# Design review: a minibinder for a GatB/YqeY domain-containing protein

The target is a GatB/YqeY domain-containing protein from a Chloroflexota bacterium.

Target sequence: MTRMSLFQKLETDLAEARRRSDAVALGSLGLLKSEVVNASKEAGFSGSIDDALVIGTARKEIKRRQESAAAYTSAGRTEAAERELAAAEVLKPYLPAQLGPAELEAELRKVIADIEPSGPAGFGQVMKEANLRLAGRASGSDIAATAKRLLAGG

Starting binder: MPTLAERIEAFARRHGVPGLAEAASLLSAPAPGLRETLRYLLRRHILVRFPDGPESERLIRDAEELLR

Computed backbone of the complex, before any changes:
Amino acid sequence: MTRMSLFQKLETDLAEARRRSDAVALGSLGLLKSEVVNASKEAGFSGSIDDALVIGTARKEIKRRQESAAAYTSAGRTEAAERELAAAEVLKPYLPAQLGPAELEAELRKVIADIEPSGPAGFGQVMKEANLRLAGRASGSDIAATAKRLLAGG
Amino acid sequence: MPTLAERIEAFARRHGVPGLAEAASLLSAPAPGLRETLRYLLRRHILVRFPDGPESERLIRDAEELLR
């Protein structure tokens, strides 16, 4: 039994949104599917639609919706901005889970405990290992800020 | 001569894409990058109304001409 791919999840979610007559989900997921399919044709001849393509496409669309929402807000169009953000929320389940601040701190405490950093190279040792373990689940700036705090006082 | 906003609104009515009229409201508060945001919004609302195919491609080209 293979795990359902993100593209299969997308097709299932579209069918469910159609069954519910959920216009926001239909619009947002329909555009995502269209963008993924178009990207697969431009990415080359041999590529199949994989999870990475779906994730990257969803992240780009979320960013564009957030930019549109900011434009509408600046123009005093609060309801349009809210609709843009609601459509972006529909796409967030396709992104890998991001670590919250407490989870990031817990993971960094594990890294520090495992490698026992010392001396002037300690921060670099922690950052190297943390980036390996946490790749894609936290920003580098958040990792760095949290690691500095833990090494300095904690 | 109709303004860009009036032309986008007329396009929206002609083709039944009401989201374009809402996007045209951004022209009342110009900002850096507005054209790129409008290009994205025009394309997106057309694709929501008319799924991928020759009709949507034609409409997207026509809408992008409005922004030239």

All structures and binding effects described here were computed, not measured.

## Round 1: D52H

With D52H in place, the binder was predicted to outperform the starting design. Asp52, in a binder loop, had hydrogen-bonded to target Ser34, whereas histidine rested against target Asn38. The new contact may have helped, as may removing a negative charge near target Glu35. This variant became the template for further changes.

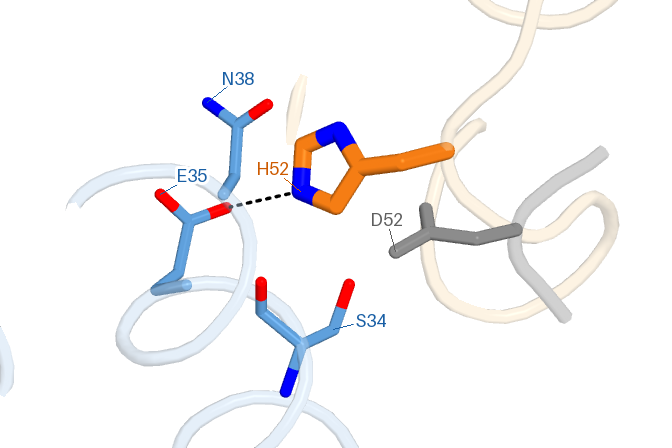
D52H beside target Ser34, Glu35 and Asn38, with the old side chain gray, the new one orange and target residues blue. These views use one predicted model apiece and draw its polar contacts as dashes; only those that persist from model to model count as bonds in the text.

## Round 2: L26I

For L26I, the prediction was better binding. Both side chains, on binder helix 2, lay against target Ala71 and Tyr72, and binder Ala29 now also reached target Ser74. Isoleucine branches closer to the backbone and may have fitted this hydrophobic patch more snugly. The change joined the template.

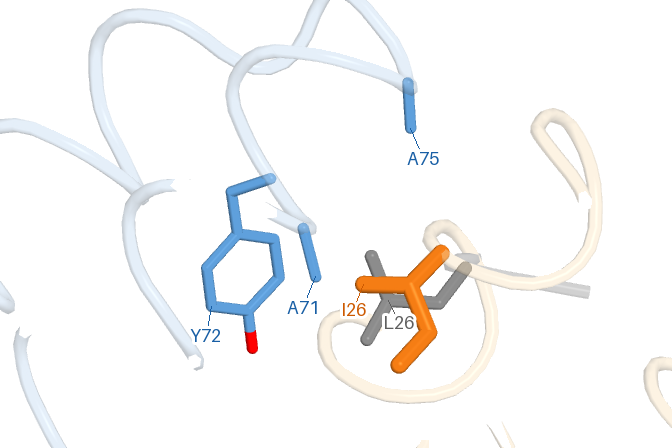
L26I with target Ala71, Tyr72 and Ala75.

## Round 3: L47E

L47E left predicted affinity about level. In the template, Leu47 on binder helix 3 only grazed target Glu35. Glutamate put a like charge near that residue at no evident cost, perhaps because water screened the repulsion. Leucine stayed.

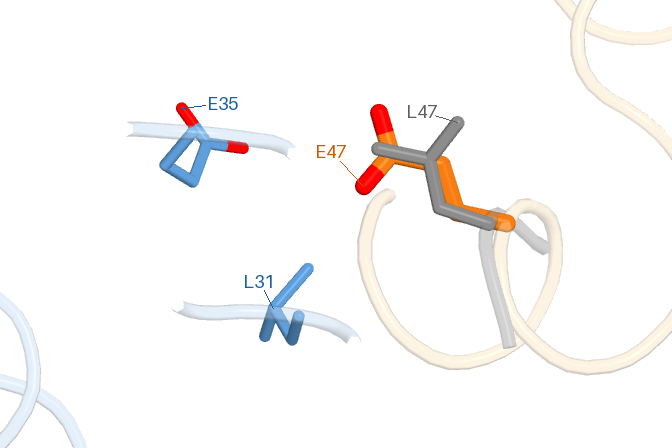
L47E with target Leu31 and Glu35.

## Round 4: L41V

L41V hurt predicted binding badly. Leu41 on binder helix 3 had sat against target Ser68 and Tyr72, but the shorter valine scarcely reached Tyr72.

The binder shifted. Its Tyr40 picked up target Leu31 and Arg65, and its Arg44 met Gly27, while on helix 2, Glu22 lost target Tyr72 and Ala80, and Ser25 lost Arg77. Leucine's reach apparently helped seat both helices, and it was retained.

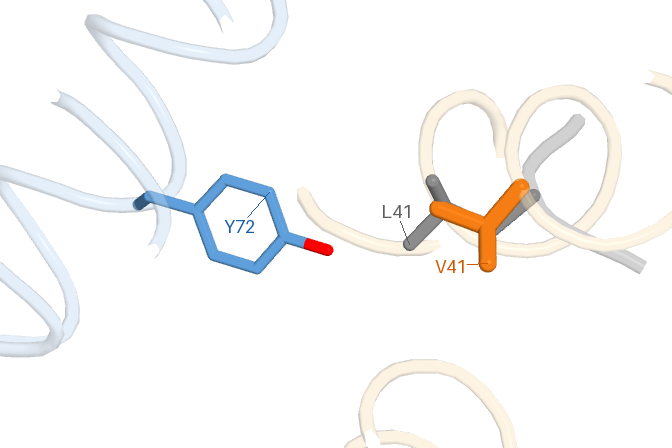
L41V beside target Tyr72, with the old binder laid onto the new pose.

## Round 5: Y40M

Carrying Y40M, the binder roughly matched the template in predicted binding. Tyr40 on helix 3 had hydrogen-bonded to target Glu61 and leaned on both Glu61 and Arg64. Methionine kept only the Arg64 contact. However, binder Arg44 gained a salt bridge to Glu61 and His52 met target Ser34, which may have offset the loss. The template kept tyrosine.

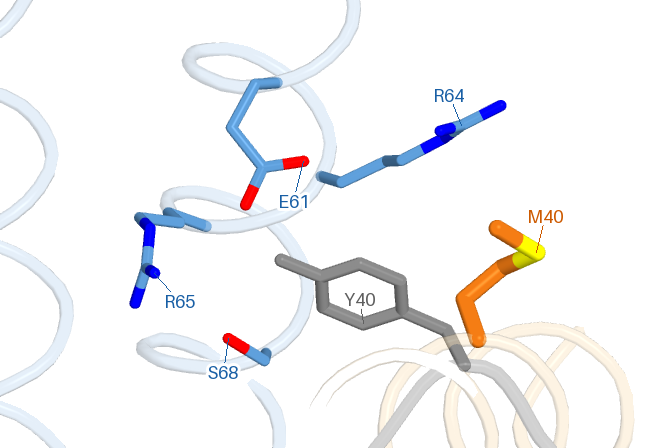
Y40M with target Glu61, Arg64, Arg65 and Ser68.

## Round 6: R43Y

The computed verdict on R43Y was far worse binding. Arg43 on binder helix 3 only brushed target Glu35 in this model of the template, though the two had formed a salt bridge in the starting design. The tyrosine variant could not be placed reliably on the target. So light a contact does not explain the loss, but a flexible positive side chain may suit this acidic neighbor better than a bulky ring. Arginine remained.

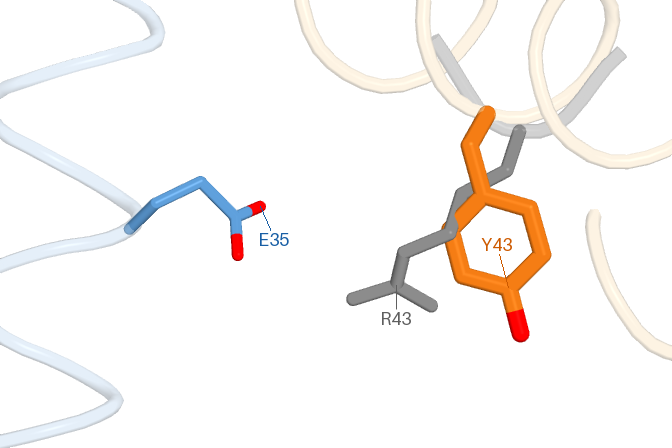
R43Y near target Glu35, with the variant laid onto the earlier design's pose.

## Round 7: H52L

Predicted affinity was essentially flat with H52L. Here the binder's loop histidine was modelled only skimming target Ser34 and Asn38, and leucine settled against Asn38. The imidazole ring therefore seemed dispensable, but leucine offered no advantage and was not adopted.

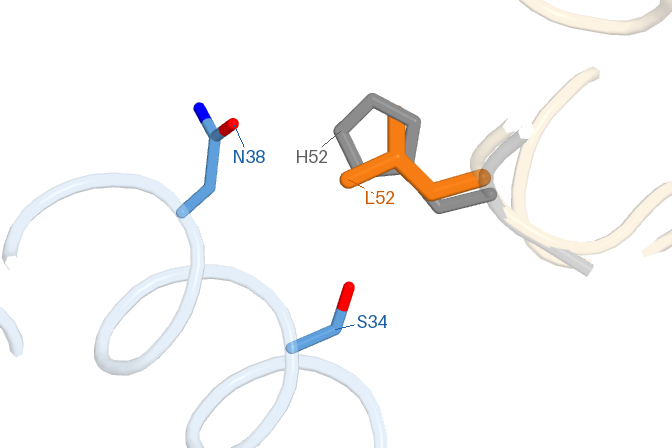
H52L with target Ser34 and Asn38.

## Round 8: H52N

H52N made little difference to predicted binding. In place of histidine's faint contacts, asparagine hydrogen-bonded to target Ser34, as the original aspartate had. Three largely neutral residues had now performed alike, suggesting that round 1 owed more to removing the negative charge than to any particular contact. Histidine stayed.

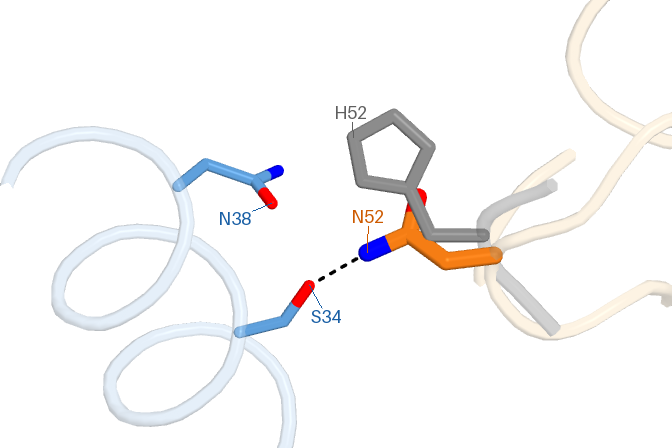
H52N with target Ser34 and Asn38.

## Round 9: R44E

With R44E, the binder was predicted to fall far short of the template. Arg44 on helix 3 had lain against target Leu31 and Arg65 and formed a salt bridge with Glu84, despite sharing Arg65's positive charge. Glutamate might have paired with Arg65, yet no dependable binding pose emerged. A shorter side chain that would repel Glu84 probably removed an anchor, and the change was dropped.

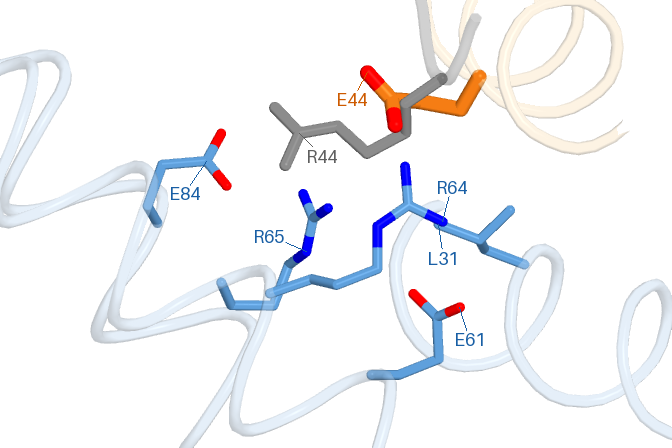
R44E with target Leu31, Glu61, Arg64, Arg65 and Glu84.

## Round 10: R44Y

R44Y drew a prediction of weaker binding. The binder's tyrosine exchanged arginine's contacts with target Leu31, Arg65 and Glu84 for Gly27, Ser28 and Ala87, and binder Tyr40 no longer rested on target Glu61. The ring found a surface, but that apparently could not replace the salt bridge and the original packing. The template kept Arg44.

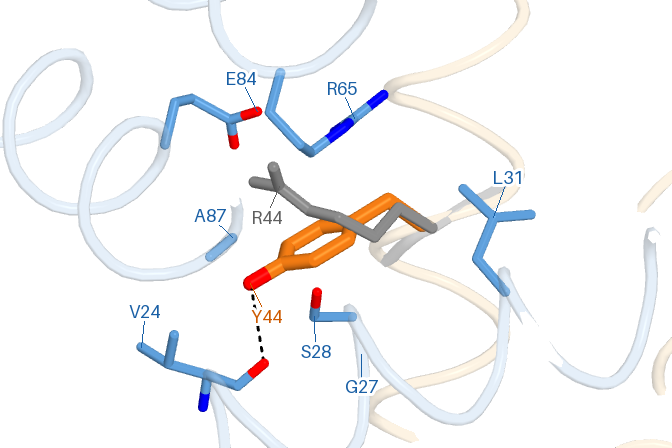
R44Y with target Gly27, Ser28, Leu31, Arg65, Glu84 and Ala87, the old binder laid onto the new pose.

## Round 11: A23V

A23V raised predicted affinity. On binder helix 2, both alanine and valine made only glancing contact with target Tyr72, while distant binder His52 gained a contact with target Ser34. These contacts do not readily explain the gain, though valine's extra bulk may have steadied the helix against the rest of the binder. Val23 entered the template.

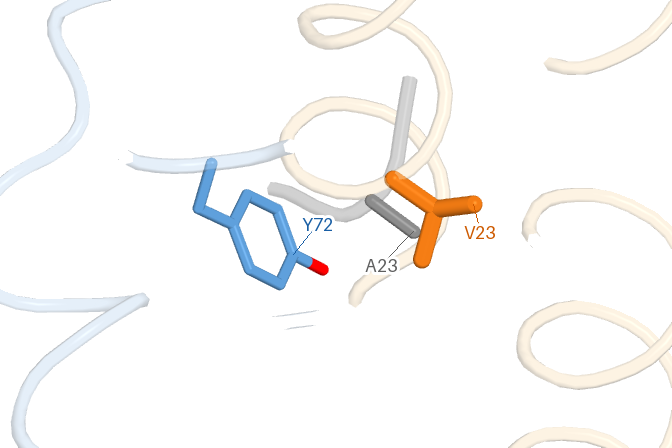
A23V beside target Tyr72.

## Round 12: R44M

R44M did heavy damage to predicted binding. Methionine kept the binder's contact with target Arg65 and added Gly27, but lost Leu31 and the Glu84 salt bridge. Binder Val48 also reached Gly27, whereas Glu22, Tyr40 and His52 lost their packing on target Tyr72, Glu61 and Asn38, respectively. A long, flexible side chain without the charge seemed insufficient, so arginine stayed.

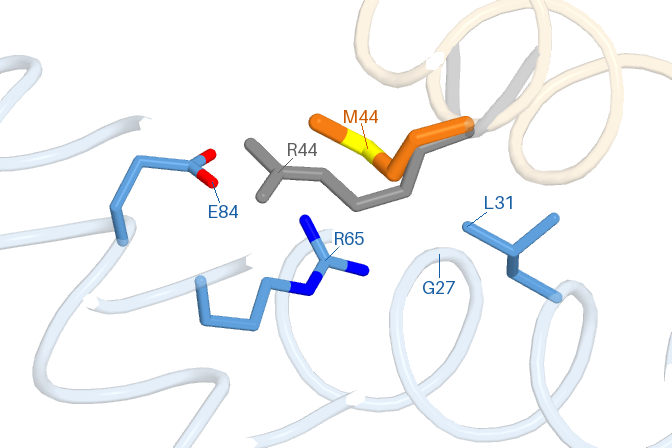
R44M with target Gly27, Leu31, Arg65 and Glu84, the old binder laid onto the new pose.

## Round 13: R44Y

With R44Y made on the Val23 template, the binder was predicted to perform far worse. Tyrosine lay against target Gly27, Ser28 and Arg65, again without Leu31 or the Glu84 salt bridge. Binder Arg43 took up target Leu31 and hydrogen-bonded to Ser34, and Leu47 met Gly30, but His52 left Asn38.

The change was discarded. Every replacement at position 44 had removed the positive charge and fared worse, pointing to the Glu84 pairing as the likely common factor.

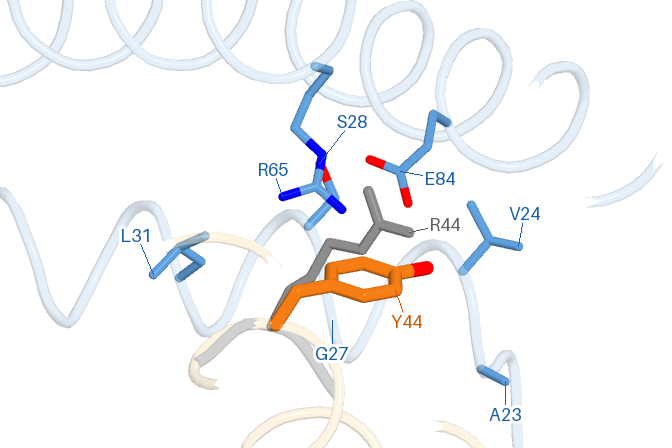
R44Y with target Gly27, Ser28, Leu31, Arg65 and Glu84, the old binder laid onto the new pose.

## Round 14: E22Y

For E22Y, the modelled result was much weaker binding. Glu22 on binder helix 2 had nestled against target Tyr72 and Ala80 while forming a salt bridge with Arg83. With tyrosine, the binder's position on the target became uncertain. Losing the charge pair, crowding the site, or both could have been responsible. Glutamate was retained.

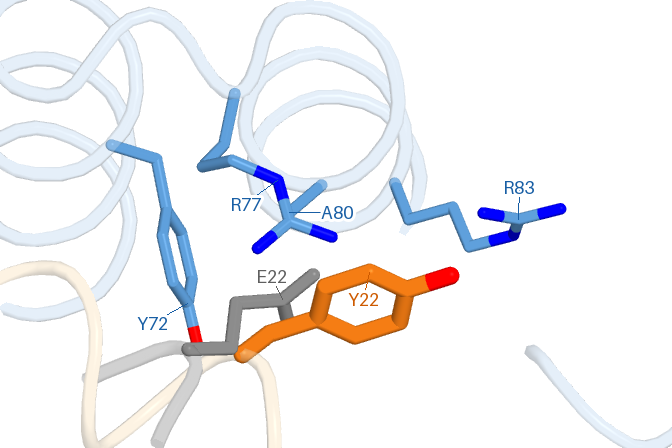
E22Y with target Tyr72, Arg77, Ala80 and Arg83.

## Round 15: A29E

Predicted affinity fell sharply with A29E. Ala29, in the binder loop after helix 2, had fitted against target Ser74 and Ala75, and glutamate held only Ser74. This small, uncharged patch probably suited a methyl group better than a long side chain whose charge needs water or a partner. Alanine stayed.

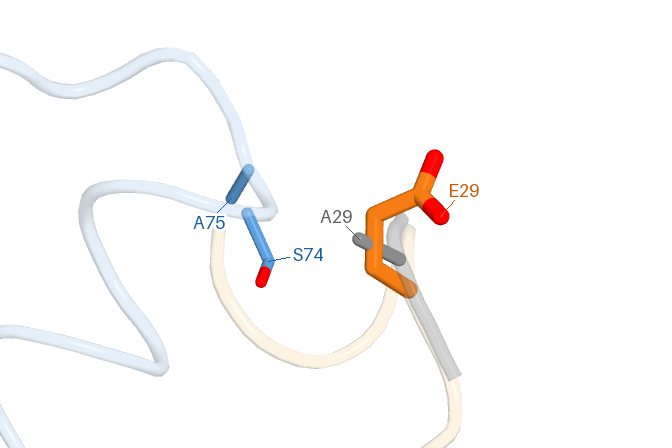
A29E with target Ser74 and Ala75.

## Round 16: T37K

T37K greatly weakened predicted binding. Thr37 on binder helix 3 had sat against target Ser68. Lysine lost that contact and only grazed Glu67 and Ala71, forming no salt bridge with the glutamate. Binder Leu41 also came away from target Tyr72. The long, charged side chain likely disturbed the close fit here, and it was not kept.

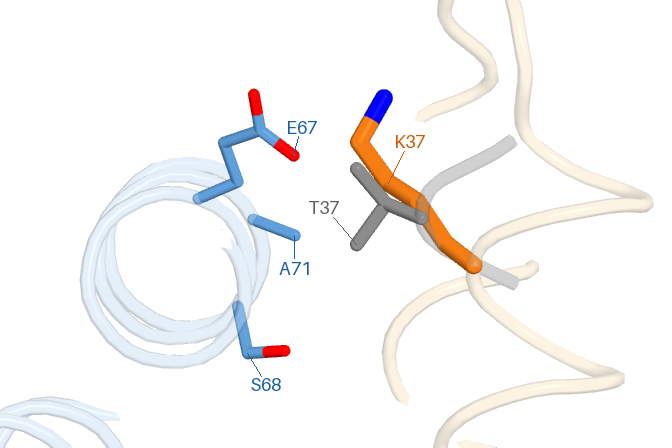
T37K with target Glu67, Ser68 and Ala71.

## Round 17: T37V

With T37V in place, the binder was predicted to do about as well as the template. Valine, close to threonine in size and branching, preserved the contact with target Ser68 and added Glu67. Together with the lysine result, this suggested that compact shape mattered more than the hydroxyl. Threonine remained.

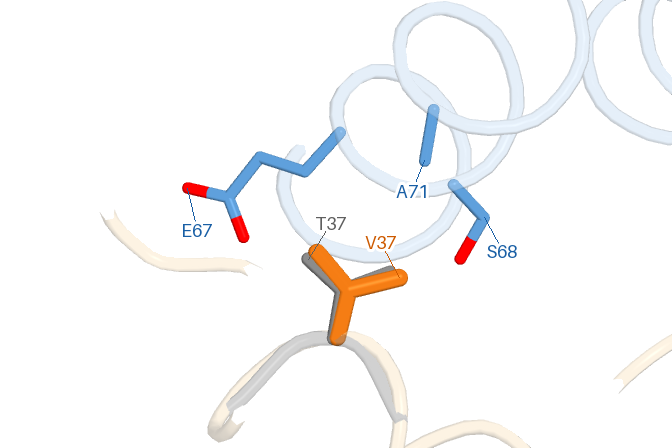
T37V with target Glu67, Ser68 and Ala71.

## The resulting design

The best design was the template from round 11, carrying L26I/A23V/D52H. It was predicted to bind far better than the starting design, and its interface was modelled with confidence.

Final binder: MPTLAERIEAFARRHGVPGLAEVASILSAPAPGLRETLRYLLRRHILVRFPHGPESERLIRDAEELLR

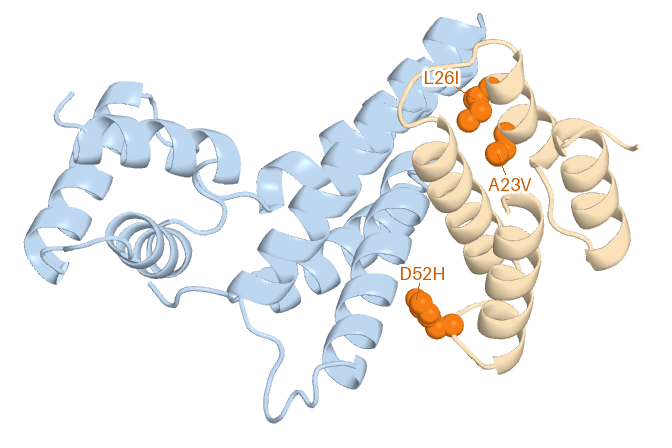
The final complex, with the target pale blue, the binder pale orange and side chains that differ from the start as orange spheres.

## What this target wants from a binder

The predictions favored close packing along the target helix bearing Ser68, Ala71, Tyr72 and Ala75. On the binder, that meant leucine's full length at 41, isoleucine at 26, valine at 23, a small alanine at 29, and compact threonine or valine at 37.

Around that patch, they favored three charge pairs: binder Glu22 with target Arg83, Arg44 with Glu84 and, less consistently in the models, Arg43 with Glu35. Other positions allowed more freedom, with tyrosine or methionine at 40, leucine or glutamate at 47, and histidine, leucine or asparagine in preference to aspartate at 52.

The predictions argued against shortening Leu41, putting long charged side chains at 29 or 37, and giving up the charges at 22, 43 or 44, even where a replacement found new contacts.